# Substitutions in a minibinder against a Rieske domain-containing protein

The target was a Rieske domain-containing protein from Clupeocephala.

Target sequence: MTSPEDESVSWRLTGPVSELSKKQCRLIYSSDGRDADVCLFHVNGEFFAMDARCAHSGGPLCDGDIEEADGVLQVFCPWHDYDFNLKTGKSSTGLQQQVYEVKLEDGNVYVKHASELSLQPFGQVKEN

Starting binder sequence: NLRRREMEEFIRREFEEMVREFFEEFRKRGHHLSRHEARERMAKELKRAYRKFMRELHKEFPELDDVFDELYREIKRLIQ

This is the structural model for those sequences.
Amino acid sequence: MTSPEDESVSWRLTGPVSELSKKQCRLIYSSDGRDADVCLFHVNGEFFAMDARCAHSGGPLCDGDIEEADGVLQVFCPWHDYDFNLKTGKSSTGLQQQVYEVKLEDGNVYVKHASELSLQPFGQVKEN
Amino acid sequence: NLRRREMEEFIRREFEEMVREFFEEFRKRGHHLSRHEARERMAKELKRAYRKFMRELHKEFPELDDVFDELYREIKRLIQ
Repeated sequence: MTSPEDESVSWRLTGPVSELSKKQCRLIYSSDGRDADVCLFHVNGEFFAMDARCAHSGGPLCDGDIEEADGVLQVFCPWHDYDFNLKTGKSSTGLQQQVYEVKLEDGNVYVKHASELSLQPFGQVKEN
Repeated sequence: NLRRREMEEFIRREFEEMVREFFEEFRKRGHHLSRHEARERMAKELKRAYRKFMRELHKEFPELDDVFDELYREIKRLIQ
């Protein structure tokens, strides 16, 4: 669903491209708590963003294996090996992981998200 | 339920066969691998075998996620 009228959703700065390109996956903290945290992937020069907790049981997707087969990039959750397409969030199991748009502007990475995002935890954010 | 038990037994039997065949073939294919290289390759290849197993069987038995979760925990133990 595309809703340009959702005023809470906007382009959220996550950091400089030069820093965020150094790892294949980074946990990005959400001001709305850890259920809204984001994994930011950098693979083959491209960025992808999805919810950090696996749709199956909440496992940490940023710790998962990243594989490419037949032009498709996937992450595999380390808890139960569920796969998720980095671009679409779809799993071969029928699960859907929430993905987010990413753009690069003026040397920075932005994720389209309903919360503020940061490379550092928010000091006053409660879990869920 | 007898039918659920039969489905679980089938899945477990298929898993055991896949693991047995994997290690038999892995052992035969070793050439000039160091101990470290062999361990890393084993872990990567066993996960790939499990992913094929999961892809083939999960679509037929989607209600048995608890069984597949258990079997992947066994894979992790074997890789350790």

All structures and binding outcomes here were estimated computationally, and none was measured.

Step 1. The binder variant H58L with Y72R was predicted to be strongly affinity-lowering. In the starting design, binder H58 had rested against target T93, and Y72 against target W79, H80 and D81. The variant could not be placed reliably, so its contacts were unknown, but a flexible, charged arginine was plausibly a poor stand-in for a ring among rings.

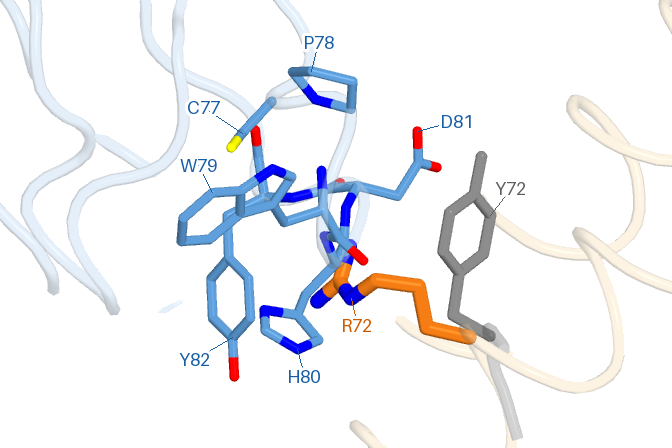
Y72R on the earlier design's pose, with the old side chain gray, the new one orange and target residues, including W79, H80 and D81, blue. Only one of the repeated predictions is pictured each time, with dashes for its possible hydrogen bonds; only those that persist from model to model count as bonds in the text.

Step 2. As a result of Y72L and R73K, predicted affinity decreased sharply, and no dependable binding geometry emerged. Binder R73 had only grazed target H80, and lysine kept its charge. Suspicion therefore fell on position 72, where leucine offered hydrophobicity without a flat aromatic face.

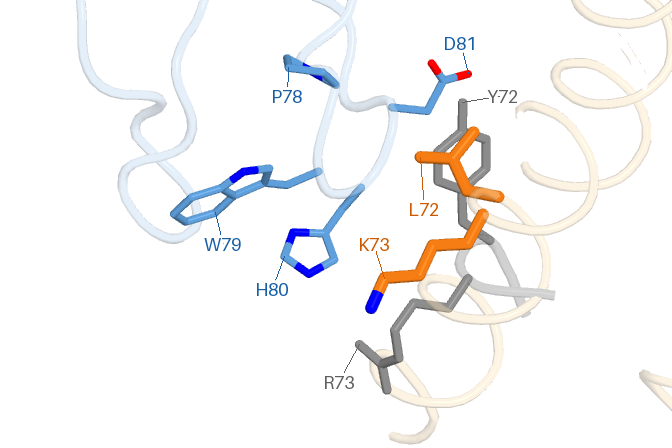
Y72L and R73K beside target P78, W79, H80 and D81.

Step 3. R51M with D65M was expected to weaken binding greatly. Binder R51, on helix 2, had formed salt bridges with target D65, E67 and D81 while lying against F76. The binder's own D65 had hydrogen-bonded to target Y82. The new arrangement was uncertain, but neutral methionine could not have kept those salt bridges.

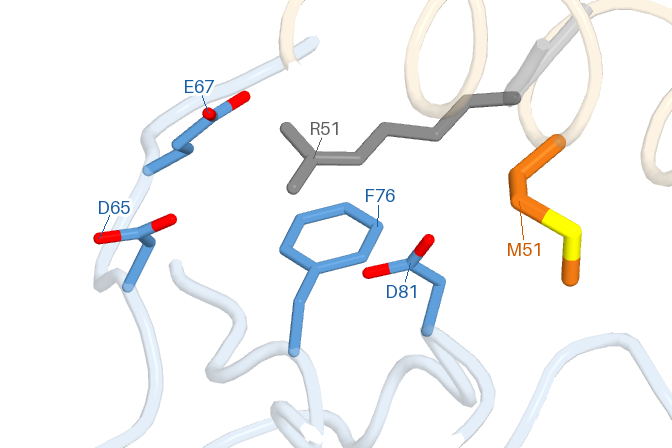
R51M beside target D65, E67, F76 and D81.

Step 4. The variant Y50R with R51V was modelled as strongly affinity-lowering, with no reliable placement. Binder Y50 had only brushed target D81. An arginine there did not make up for the one removed next door, which suggested that the charge needed to project from the right point on the helix.

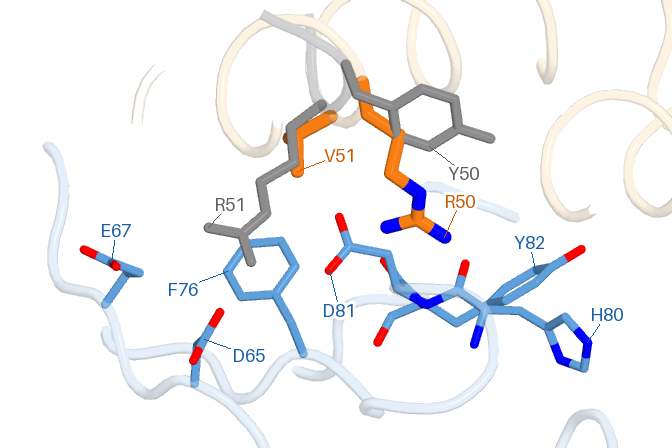
Y50R and R51V on the earlier design's pose, near target D65, E67, F76 and D81.

Step 5. With R51Y and D69W, computed affinity fell steeply, and the binding geometry was unresolved. Binder D69 had hydrogen-bonded to target H56 and nestled against both H56 and H80. Tryptophan may have been too bulky there, although losing the charge at position 51 could also have explained the result.

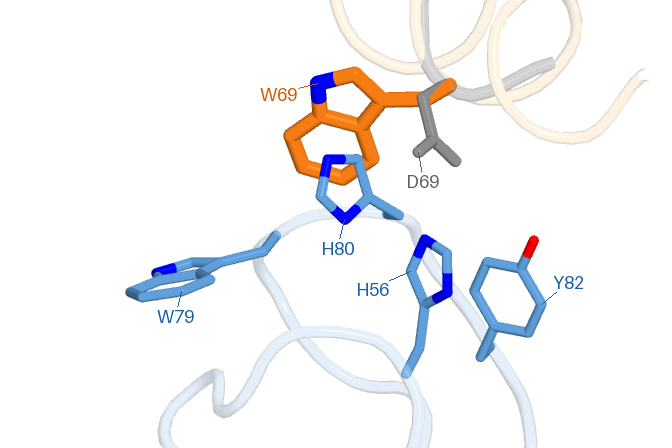
D69W on the earlier design's pose, near target H56, W79, H80 and Y82.

Step 6. R51Q with M54L was expected to weaken binding severely, and gave no trustworthy complex. Binder M54 had leaned on target Y82, and leucine kept that position hydrophobic. Glutamine could donate hydrogen bonds but brought no charge to the target's acidic cluster, which seemed the likelier problem.

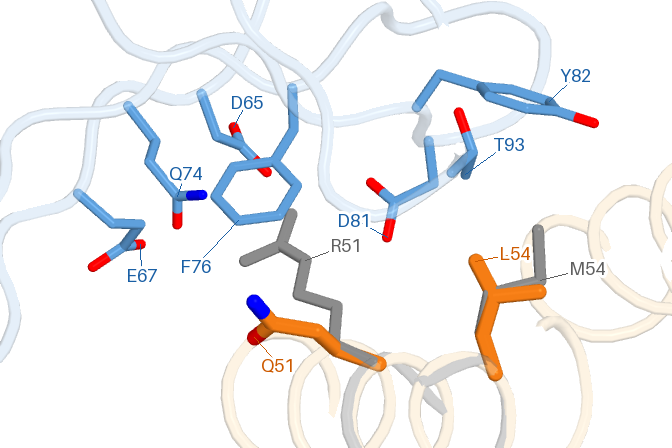
R51Q and M54L on the earlier design's pose, near target D65, E67, D81 and Y82.

Step 7. The variant Y72N with R73H was predicted to be strongly affinity-lowering. Its contacts could not be assigned, but a small, polar asparagine probably could not cover the surface that tyrosine had covered on target W79, H80 and D81.

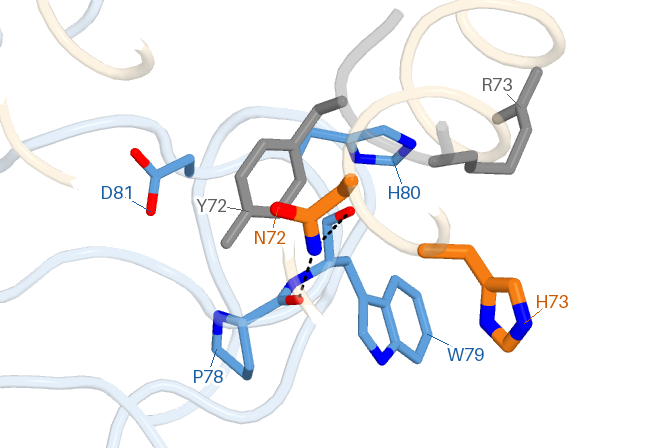
Y72N and R73H beside target P78, W79, H80 and D81.

Step 8. As a result of Y72W and K76R, predicted affinity decreased, though less drastically than in the preceding steps. Binder K76 had hydrogen-bonded to the backbone of target P78 and W79, beside the Y72 contact. Both substitutions kept the chemistry while adding bulk, so the loop may have had little spare room, but the complex was too uncertain to tell.

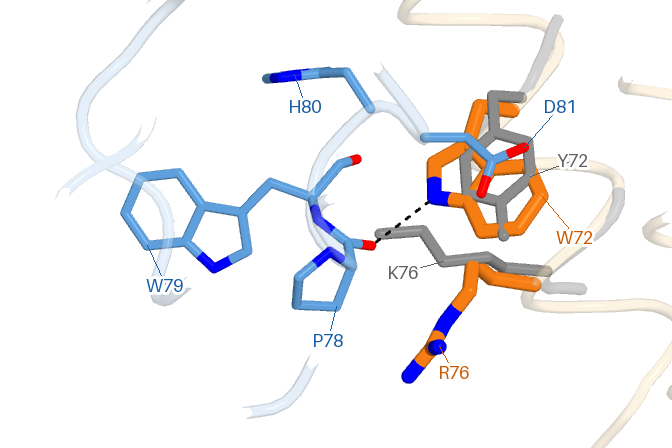
Y72W and K76R beside target P78, W79, H80 and D81.

Step 9. K47T with D69Q was expected to weaken binding greatly, so the starting design remained the running best. Binder K47 had formed a salt bridge with target D65, and D69 had met target H56 and H80. No reliable new contacts were available, and removing either charge could have mattered.

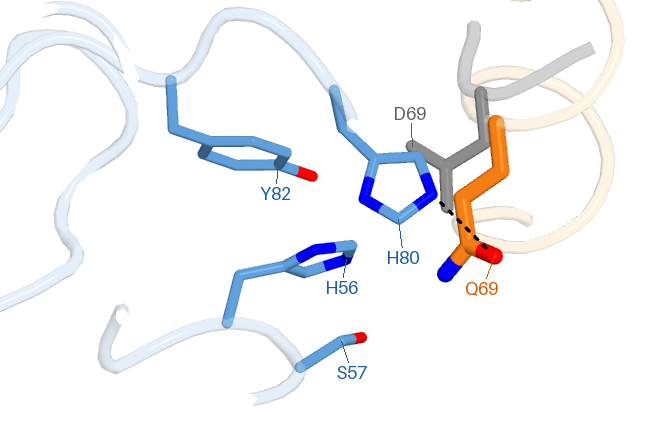
D69Q beside target H56, S57, H80 and Y82.

Step 10. The variant D65H with Y72F was predicted to be affinity-enhancing and became the running best. Binder F72 kept the packing against target W79, H80 and D81, so the tyrosine hydroxyl appeared dispensable. Binder H65 only skimmed target Y82, where aspartate had made a hydrogen bond. Binder M54 also lost its packing with that tyrosine, and K76 its hydrogen bond to the target's P78 backbone. These contacts did not explain the gain.

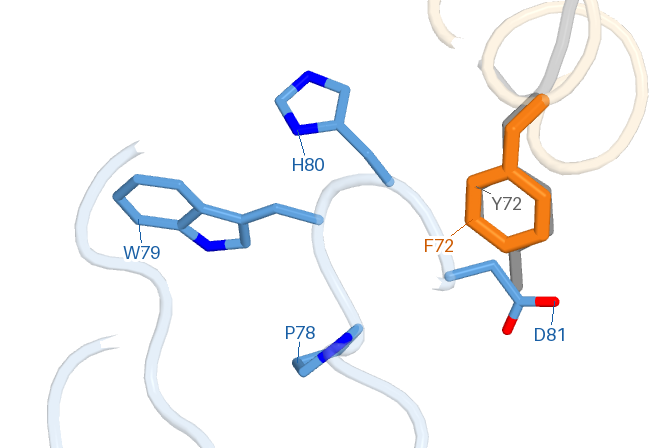
Y72F beside target P78, W79, H80 and D81.

Step 11. With R51L and F72E, modelled affinity dropped far below that of the new running best, and the binder had no clear placement. Leucine could not replace the arginine's salt bridges, while glutamate removed a ring and would probably have brought a negative charge close to target D81.

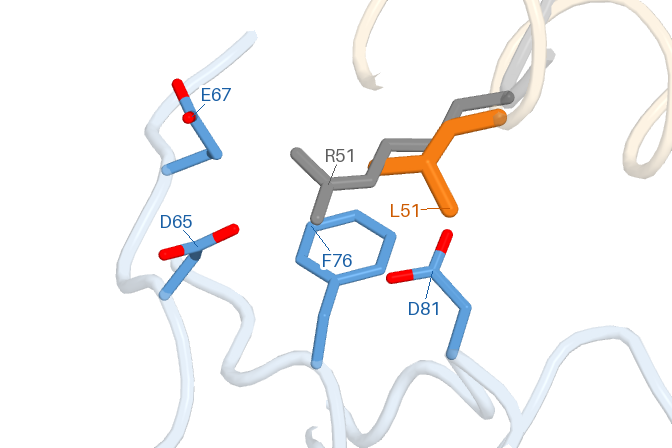
R51L on the earlier design's pose, near target D65, E67, F76 and D81.

Step 12. H36K with H65L was expected to improve binding greatly, and both were carried into the running best. Binder position 36 made no lasting target contact before or after. Where H65 had only skimmed target Y82, L65 packed against target H56, Y82, T93 and L95 and made a backbone hydrogen bond to Y82. Binder H58 gained a hydrogen bond to target S92, and binder F68 settled against target Y82. Leucine filling a partly hydrophobic patch was the likeliest explanation, although it was not tested alone.

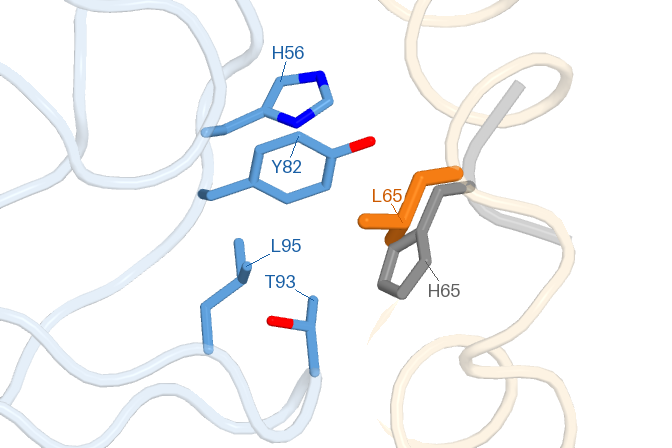
H65L beside target H56, Y82, T93 and L95.

Step 13. The variant E24R with R51H was computed to be strongly affinity-lowering and gave no convincing complex. Binder E24, on helix 1, had made no persistent target contact. Histidine at position 51, shorter than arginine and mostly neutral, presumably could not bridge target D65, E67 and D81.

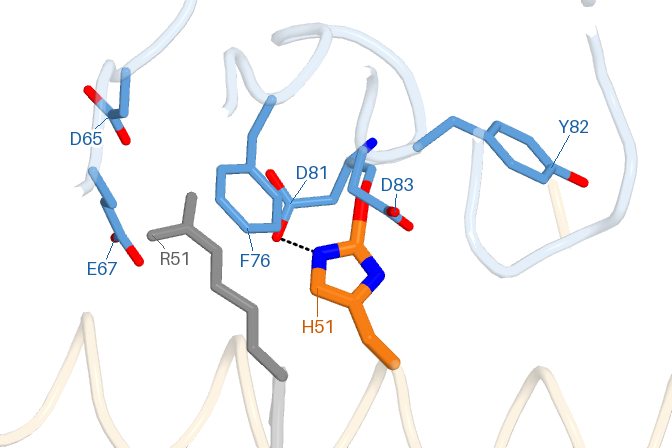
R51H beside target D65, E67, F76 and D81.

Step 14. As a result of R51Q and K59R, predicted affinity decreased sharply, leaving the new contacts undefined. Binder K59 had only grazed target S92. R51Q had now fared badly alongside two different conservative substitutions, strengthening the inference that the salt bridges mattered.

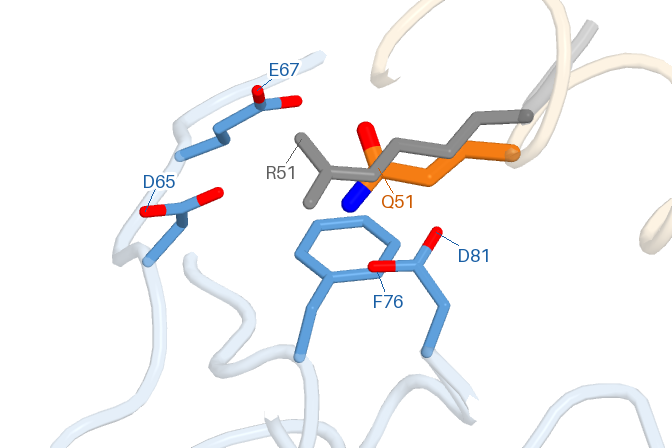
R51Q on the earlier design's pose, near target D65, E67, F76 and D81.

Step 15. H58N with F72K was expected to weaken binding severely, and the binder's position was uncertain. Binder H58 had lain against target Y82, S92 and T93, and F72 against target W79, H80 and D81. Each substitution removed a ring, so packing may have suffered at both sites.

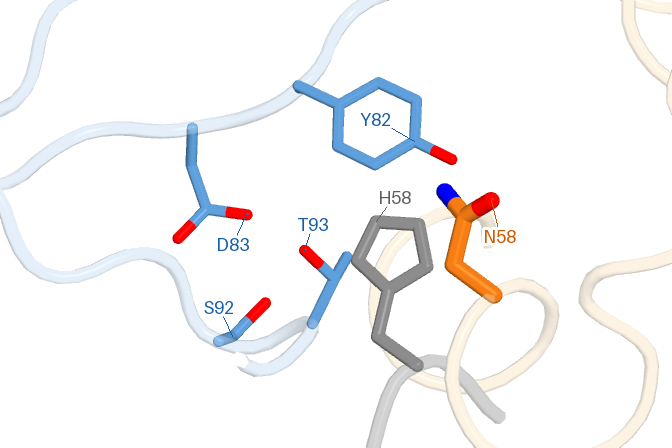
H58N beside target Y82, D83, S92 and T93.

Step 16. The variant K28R with R73D was predicted to be affinity-lowering. Binder position 28 had no stable target contact in either form. D73 lightly touched target W79 and H80, where arginine had brushed only H80, while binder H58 lost its contacts with target Y82 and S92. Reversing a charge near an acidic surface may have shifted the binder.

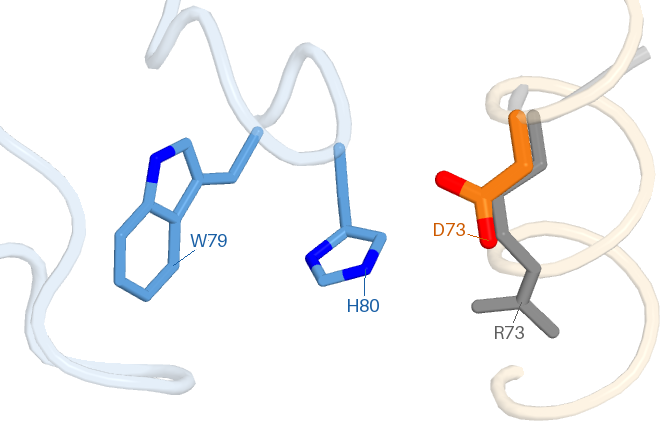
R73D beside target W79 and H80.

Step 17. With K28R and R55K, predicted affinity roughly held, and the running best was kept. Neither binder position engaged the target consistently before or after, and both stayed positive. The apparent tolerance of K28R here pointed to R73D as the likelier cause of the previous loss.

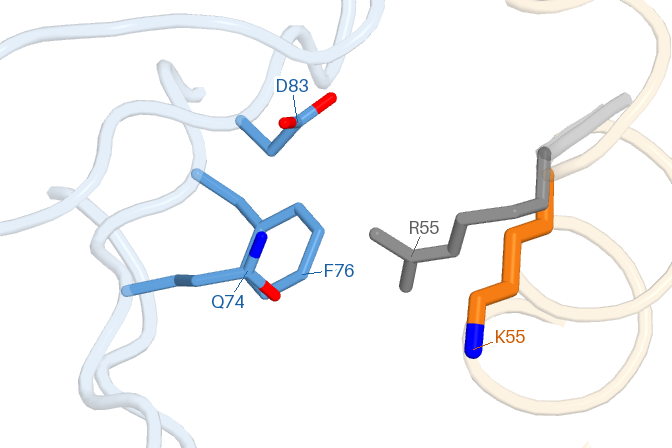
R55K near target Q74, F76 and D83.

The overall best design came from step 12. It differed from the start by H36K, D65L and Y72F, and was predicted to bind far better, with a confidently modelled interface.

Final binder sequence: NLRRREMEEFIRREFEEMVREFFEEFRKRGHHLSRKEARERMAKELKRAYRKFMRELHKEFPELLDVFDELFREIKRLIQ

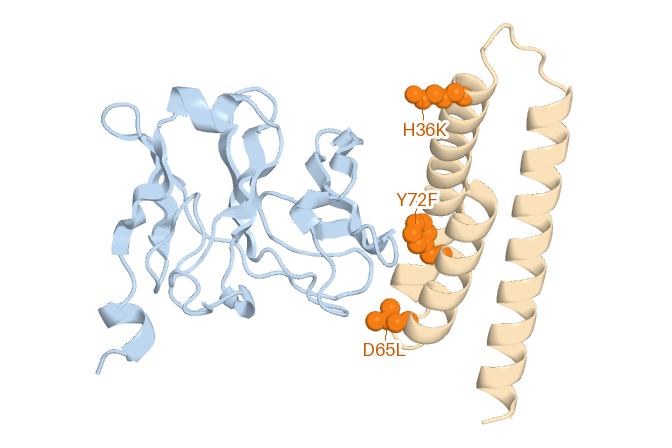
The final complex, with the target pale blue, the binder pale orange and side chains that differ from the start as orange spheres.

So what did this target want from a binder? On helix 2, the predictions favored positive charge facing the target's acidic strands: R51 reaching target D65, E67 and D81, supported by binder K47 at target D65. Rings added packing, with binder Y50 against target D81 and H58 against target Y82, S92 and T93.

On helix 3, they favored a hydrophobic leucine at position 65, joined by F68 around target Y82, and a phenyl ring at position 72 against target W79, H80 and D81. The best design also kept short, polar D69 hydrogen-bonded to target H56 and Y82, and K76 reaching the backbone of target W79.

Because substitutions came in pairs, each single-position preference remained an inference. With that limit, the predictions argued against neutral replacements for binder R51, nonaromatic or oversized residues at position 72, larger neutral residues at position 69, and a negative charge at position 73.